# Side-chain swaps in an antibody against a Bacillota helix-turn-helix protein

An arginine on a loop of the target, a helix-turn-helix protein from Bacillota, meets a cluster of acidic side chains in the starting antibody Fv. Around it lie further arginines, glutamines and nonpolar patches. None of these binders has been made or assayed; their structures and binding effects are predictions.

Target sequence: MAYYPRLRDMREDHDLTQQKLAEYLGMPQPQYFRYEQGLRDIPTDILIQLAKLYNTTTDYLLGLTDDPVIPKRPRGASRTPPPTNTRLYK

Starting design: VH: QVQLVQSGAEVKKPGSSVKVSCKASGYTSNKYSIHWVRQAPGQGLEWMGIISMKFGTRYYNQRFKGRVTITADESTSTAYMELSSLRSEDTAVYYCAREDLEVPAMQYWGQGTLVTVSS VL: DIVMTQTPLSLSVTPGQPASISCRSSQSLLDNEGDTWLHWYLQKPGQSPQLLIYKVSNRASGVPDRFSGSGSGTDFTLKISRVEAEDVGVYYCMQDLYSPATFGQGTKLEIK

In silico complex, binder last:
């Protein structure tokens, strides 16, 4: 299983506990703990949800780039970053 | 072969604290977690908490929150469990156990540390 | 907390005979990826616990094939096809899908 340190960094940078993030993702805290620690491979749909939550890219979370900014789409495509989900900060 | 060696038995007075150590050897990866589990005399097993050795991320059984602190020193491959405000009910054998990537369960166990709380 | 209920709590078995231990959880232990987080441990007299079976049916390294696990959802079984003298001890089921991780009460296996 691969370890992706930005998963922990981004959660802590957003002042989220593992418990709060796990609740948002619809899973028990031990399951999220295993993904974040590299004890289990993170599912792609969860990784995409995290990229949307943090308003960044899956490449940034996986360490494939140091640029967290969502790139502009080619002509004929449109992408609006998802809004920050305020439920996680209450 | 992975081996977990715990610190020796302790006798403590009520109201004091105890810190038990758990040193891992025989494997060079730091991508593992250490659980703490206790067993009162004649009783079953009770899970206390977990720590990631590499990143220090931890969570606890809420029944111990405020009294248990689990820490790790990655450089020495040693985890610690500290239990404060000891009571006679805390008399137990305290185990550490290791969960690795390959077997997502407590595959390796320390020898146990008897902590006796008496006045 | 997830309650883990084992039956029987005590079992006395003639060597060579089968044994079966039941474990029931208060909630499903199935996760969103299809894995079920139920494990079995054996604590032999005077020893630390040892892992027997993880995720319902996977034998840990060095565990004889006379041990098998089965079940799903909330209902699980550990079977020993032929009990040997070295199998004496207390058997615990355990879940670690939900925090806190919880153990069953234990089943003491003795030889007649």

Numbering is sequential along each chain. Binder residues are marked heavy or light, and the others, such as that loop arginine, R40, belong to the target. Each step is compared with the reference, the best design so far.

## Step 1: light E33L

Against the reference, light E33L likely loses on binding. The glutamate in CDR-L1 forms a salt bridge with R40, hydrogen-bonds to Y35 and rests against both and P43. The variant cannot be placed reliably, but leucine can form neither polar bond, a plausible cost here. The swap is dropped.

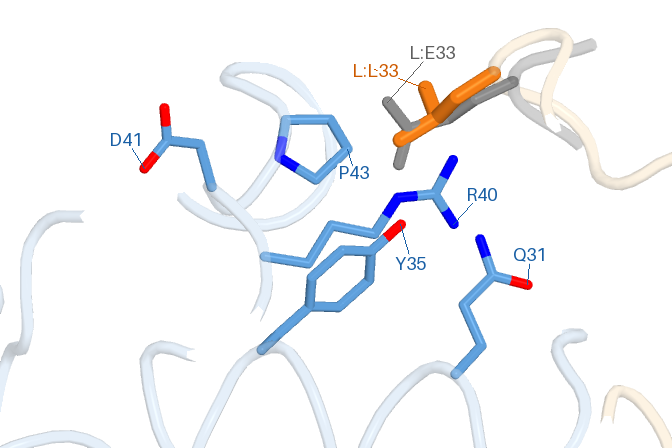
Light E33L, with the old side chain gray, the new one orange, and target residues including Y35, R40 and P43 blue. In every panel, a dashed line is a polar contact in that particular model; only those that persist from model to model count as bonds in the text.

## Step 2: heavy S52R and light N32V/E33D

According to the prediction, the heavy S52R and light N32V/E33D variant binds worse than the reference. Originally, heavy S52 hydrogen-bonds to Q37, light N32 to Q31 and light E33 to Y35. Arginine adds bulk, valine removes an amide and aspartate shortens the acid's reach. With no dependable model of the complex, the loss cannot be assigned, and none is kept.

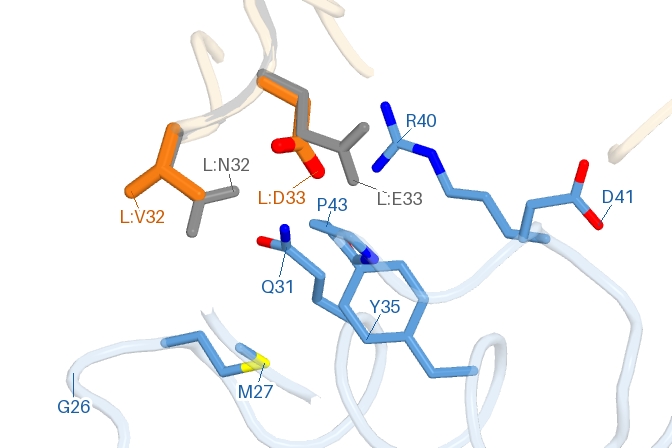
Light N32V/E33D laid onto the earlier pose, near target Q31, Y35 and R40.

## Step 3: heavy T57D

Introduce heavy T57D and what you get is a large improvement in predicted binding. Threonine in CDR-H2 lies against Q18 and F33. Aspartate instead forms a salt bridge with the helical R8 and a hydrogen bond to Q37. These appear to outweigh the nearby like charge of E36 and the loss of light D35's packing against R40. This variant becomes the reference.

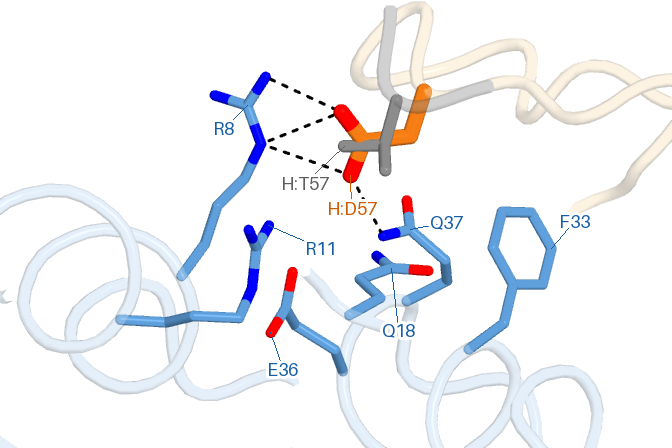
Heavy T57D among target R8, Q18, F33, E36 and Q37.

## Step 4: heavy F55T

Against the reference, heavy F55T likely wins on binding. The CDR-H2 phenylalanine now touches only Y3. Threonine keeps that contact, fits against R8 and Q37, and hydrogen-bonds to Q37. A small side chain with a hydroxyl seems to suit this partly polar surface better than a ring does. The swap is carried forward.

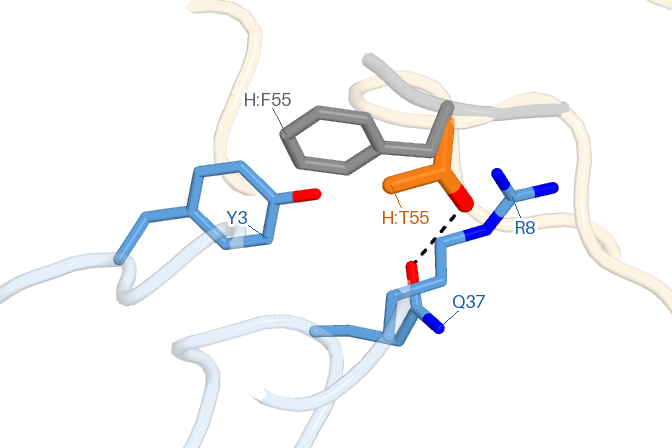
Heavy F55T beside target Y3, R8 and Q37.

## Step 5: heavy K54Q and light W37Y/D96G

The heavy K54Q and light W37Y/D96G variant is predicted to bind worse than the reference. Heavy Q54 still touches Y3, and light Y37, in the framework, keeps the contacts with R34 and R40 while adding a hydrogen bond to R40. Light G96 in CDR-L3 retains the backbone hydrogen bond to R34 but gives up the salt bridge. That missing charge is a likely cause, though it is not tested alone. The reference stands.

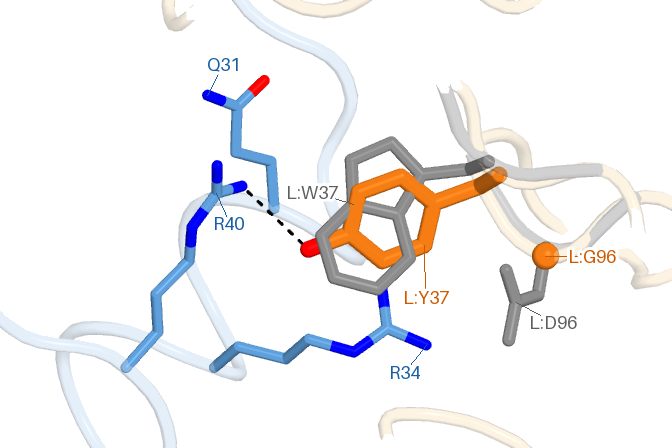
Light W37Y/D96G with target Q31, R34 and R40.

## Step 6: light S99G

Introduce light S99G and the result is a steep decline in predicted binding. This CDR-L3 serine sits against P30, and the glycine variant has no reliable placement. Removing the side chain may both sacrifice the contact and loosen the loop. Serine stays.

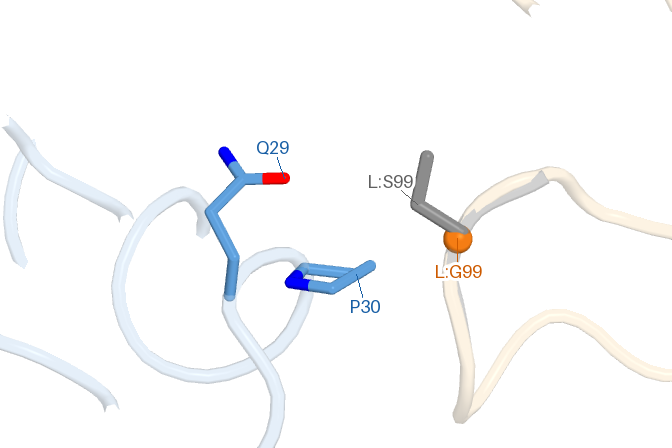
Light S99G laid onto the earlier pose, beside target Q29 and P30.

## Step 7: heavy E99P and light D31N/Y98S

Against the reference, heavy E99P with light D31N/Y98S likely loses heavily on binding. Heavy E99 pairs with R34, light D31 pairs with R40, and light Y98 covers P28. The swaps remove both acids and the ring, and proline may also distort CDR-H3. Any of these could matter, since the variant's binding geometry is uncertain. All are dropped.

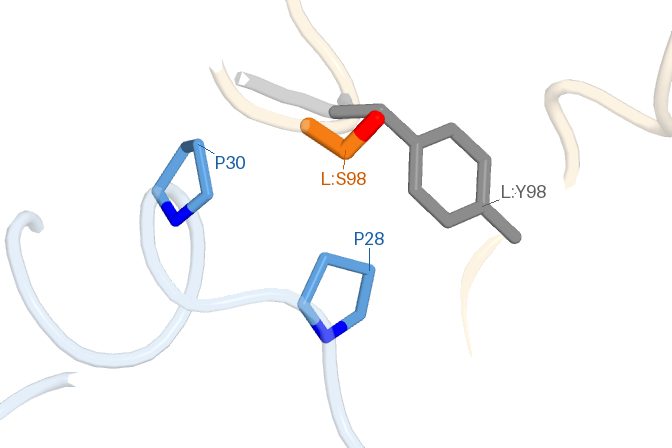
Light Y98S laid onto the earlier pose, near target P28 and P30.

## Step 8: light E33K/W37S/D96E

According to the prediction, light E33K/W37S/D96E binds far worse than the reference. Lysine reverses a charge that faces R40, serine removes a ring lying against R34 and R40, and glutamate lengthens an acid already paired with R34. Repulsion and lost packing are reasonable suspects, but no trustworthy structure emerges to separate them. The reference is unchanged.

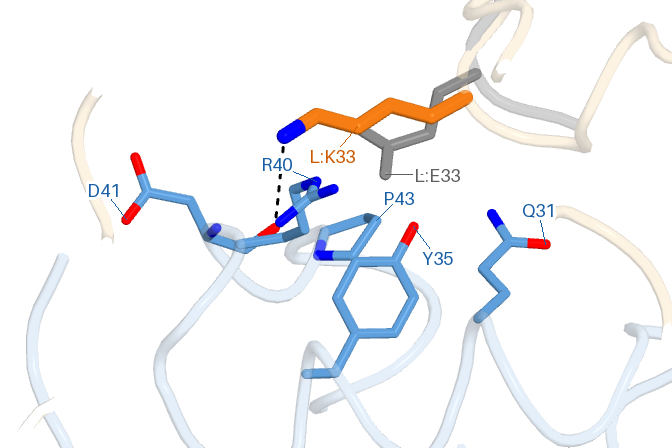
Light E33K near target Y35, R40 and P43.

## Step 9: heavy D57N

Introduce heavy D57N and predicted binding falls sharply. In the current reference, the aspartate forms salt bridges with R8 and R11 and hydrogen bonds with Q18 and Q37. Asparagine touches R8 and Q37 and hydrogen-bonds to E36, but cannot form an ion pair. New hydrogen bonds from heavy T55 to R8 and light N32 to Q31 do not compensate. Because aspartate and asparagine are nearly the same size, the comparison points to charge. Aspartate stays.

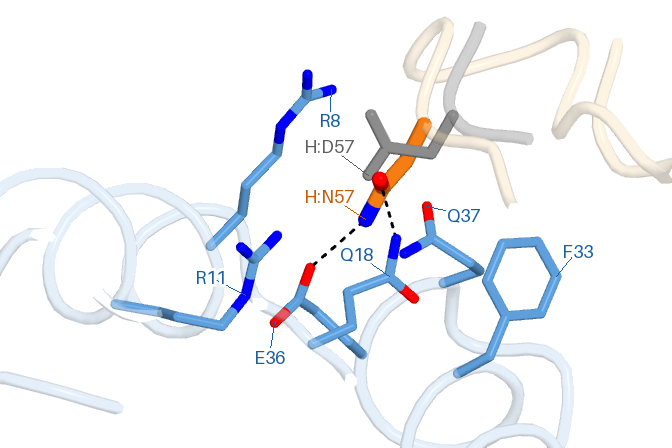
Heavy D57N among target R8, R11, Q18, E36 and Q37.

## Step 10: light D31Y

Against the reference, light D31Y likely loses on binding by a wide margin. Tyrosine trades the salt bridge with R40 for contact with M27, P28 and Q31. Nearby, light E33 loses its own R40 salt bridge and its packing against Y35 and R40. The bulky ring may therefore be unsettling CDR-L1 beyond its own position. It is not kept.

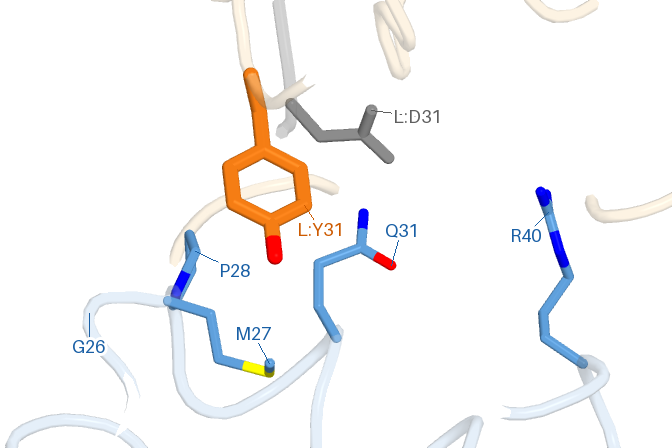
Light D31Y with target M27, P28, Q31 and R40.

## Step 11: heavy K31R/S33I and light D31T

According to the prediction, the heavy K31R/S33I and light D31T variant binds better than the reference. In CDR-H1, arginine keeps lysine's hydrogen bond to the M1 backbone, adds another to the G38 backbone and touches A2. Isoleucine settles against F33 and L39, a nonpolar patch that serine hardly reaches.

Light T31 rests against Q31 and gives up the R40 salt bridge, while light E33 loses its hold on Y35 and its packing against R40. However, R40 gains a salt bridge with heavy E99 and a backbone hydrogen bond with heavy D100, and heavy Y59 gains a hydrogen bond to R34. The heavy chain appears to make up for what the light chain releases, although no single swap can be credited. All three enter the reference.

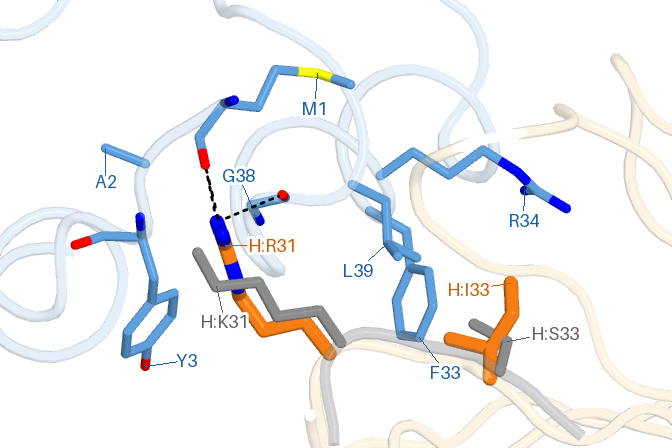
Heavy K31R/S33I with target M1, A2, F33, G38 and L39.

## Step 12: heavy T55K/Y59T and light L97I

Introduce heavy T55K/Y59T with light L97I and what you get is a large decline in predicted binding. Heavy K55 loses the Q37 hydrogen bond and puts a positive charge beside R8. Heavy T59 hydrogen-bonds to Q29 but lacks the tyrosine's broad contact with Q29, P30 and F33 and its bond to R34. Light I97 keeps P28 and adds Q31. The heavy swaps look the more costly, but none is isolated, and the set is dropped.

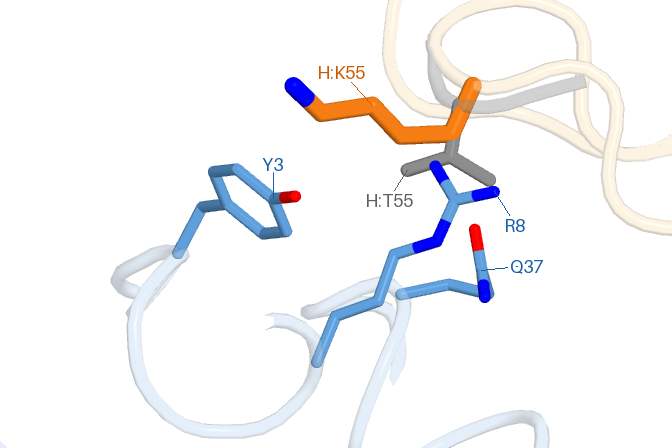
Heavy T55K beside target Y3, R8 and Q37.

## Step 13: heavy S52I

Against the reference, heavy S52I likely loses a great deal of binding. The CDR-H2 serine nestles against Q37 and hydrogen-bonds to it, whereas the isoleucine variant finds no convincing fit. Together with the arginine in step 2, this suggests a need for a small polar side chain. Serine stays.

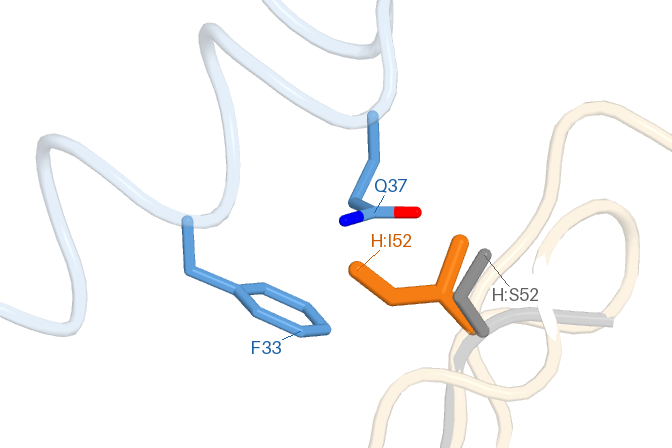
Heavy S52I laid onto the earlier pose, near target F33 and Q37.

## Step 14: heavy R58M

The heavy R58M variant is predicted to bind about as well as the reference. Either side chain only grazes F33, so this CDR-H2 position probably contributes little. Heavy D57 loses its hydrogen bond to Q18 without evident cost. The reference keeps arginine.

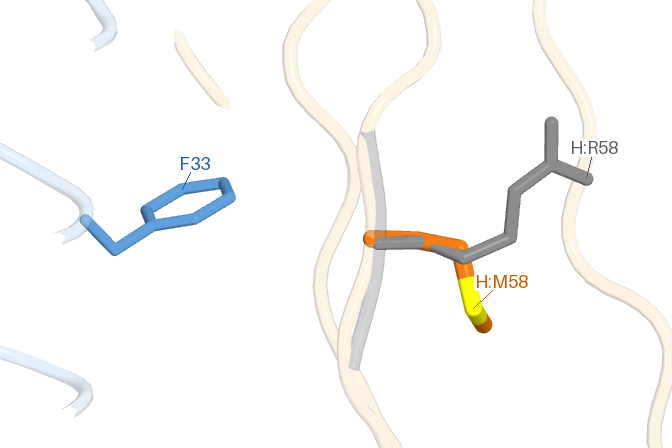
Heavy R58M near target F33.

## Step 15: heavy E99Y/L101W/A105Q

Introduce heavy E99Y/L101W/A105Q and predicted binding declines. In CDR-H3, tyrosine replaces the salt bridges to R34 and R40 with a hydrogen bond to R34 and contact with L39. Tryptophan keeps leucine's contact with L39 but loses M1, and glutamine finds no lasting partner where alanine skims R40. Losing the acid is a plausible cause, though contacts also shift in CDR-H2. None is carried forward.

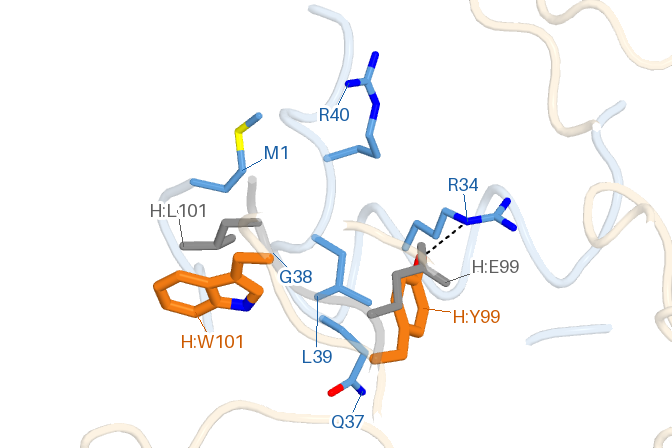
Heavy E99Y/L101W with target M1, R34, L39 and R40.

## Step 16: heavy T55N/D57E and light Y98L

Against the reference, heavy T55N/D57E with light Y98L likely loses substantially on binding. Heavy N55 hydrogen-bonds to Y3 and Q37, and light L98 still covers P28. Heavy E57 keeps the R11 salt bridge but loses the one to R8 and the hydrogen bond to Q37. Farther away, R40 loses its bonds to heavy E99 and D100. The longer acid may fit poorly, but the accompanying swaps leave that uncertain. The reference stands.

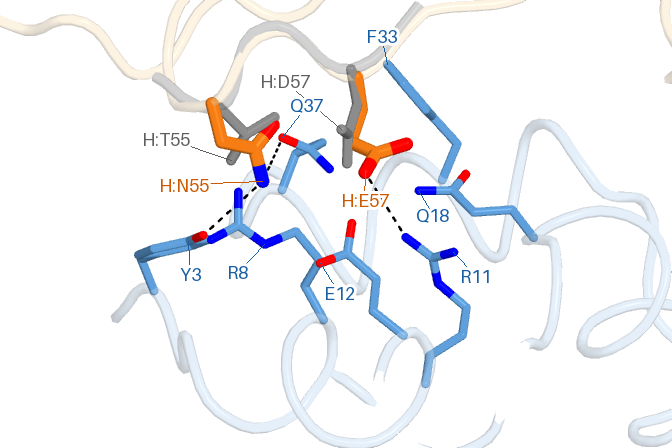
Heavy T55N/D57E among target Y3, R8, R11 and Q37.

## The design with heavy K31R/S33I/F55T/T57D and light D31T

The best design of the series carries the swaps from steps 3, 4 and 11, and is predicted to bind far better than the start, with a confidently modelled interface.

Final design: VH: QVQLVQSGAEVKKPGSSVKVSCKASGYTSNRYIIHWVRQAPGQGLEWMGIISMKTGDRYYNQRFKGRVTITADESTSTAYMELSSLRSEDTAVYYCAREDLEVPAMQYWGQGTLVTVSS VL: DIVMTQTPLSLSVTPGQPASISCRSSQSLLTNEGDTWLHWYLQKPGQSPQLLIYKVSNRASGVPDRFSGSGSGTDFTLKISRVEAEDVGVYYCMQDLYSPATFGQGTKLEIK

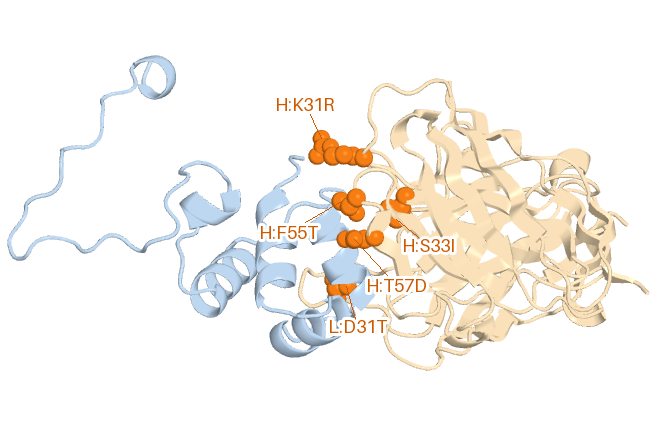
The whole final complex, with the target pale blue, the binder pale orange and side chains that differ from the start as orange spheres.

## What this target wants from a binder

The predictions favor acids placed against the target's arginines. The clearest case is aspartate at heavy 57, facing R8 and R11. Combined swaps also support heavy E99, facing R34 and R40, and light D96, facing R34.

Around Q37, they favor small hydroxyl-bearing side chains, heavy S52 and T55, and another, light S99, against P30. Larger side chains cover the nonpolar patches: heavy I33, Y59 and L101 around F33 and L39, and light L97 and Y98 at P28. Heavy R31, which reaches the target backbone, is supported only together with heavy I33 and light T31.

The predictions argue against neutralizing heavy 57, adding bulk at heavy 52, or placing tyrosine at light 31, leucine at light 33 or glycine at light 99. Giving up a salt bridge appears tolerable when the target arginine finds another acidic partner.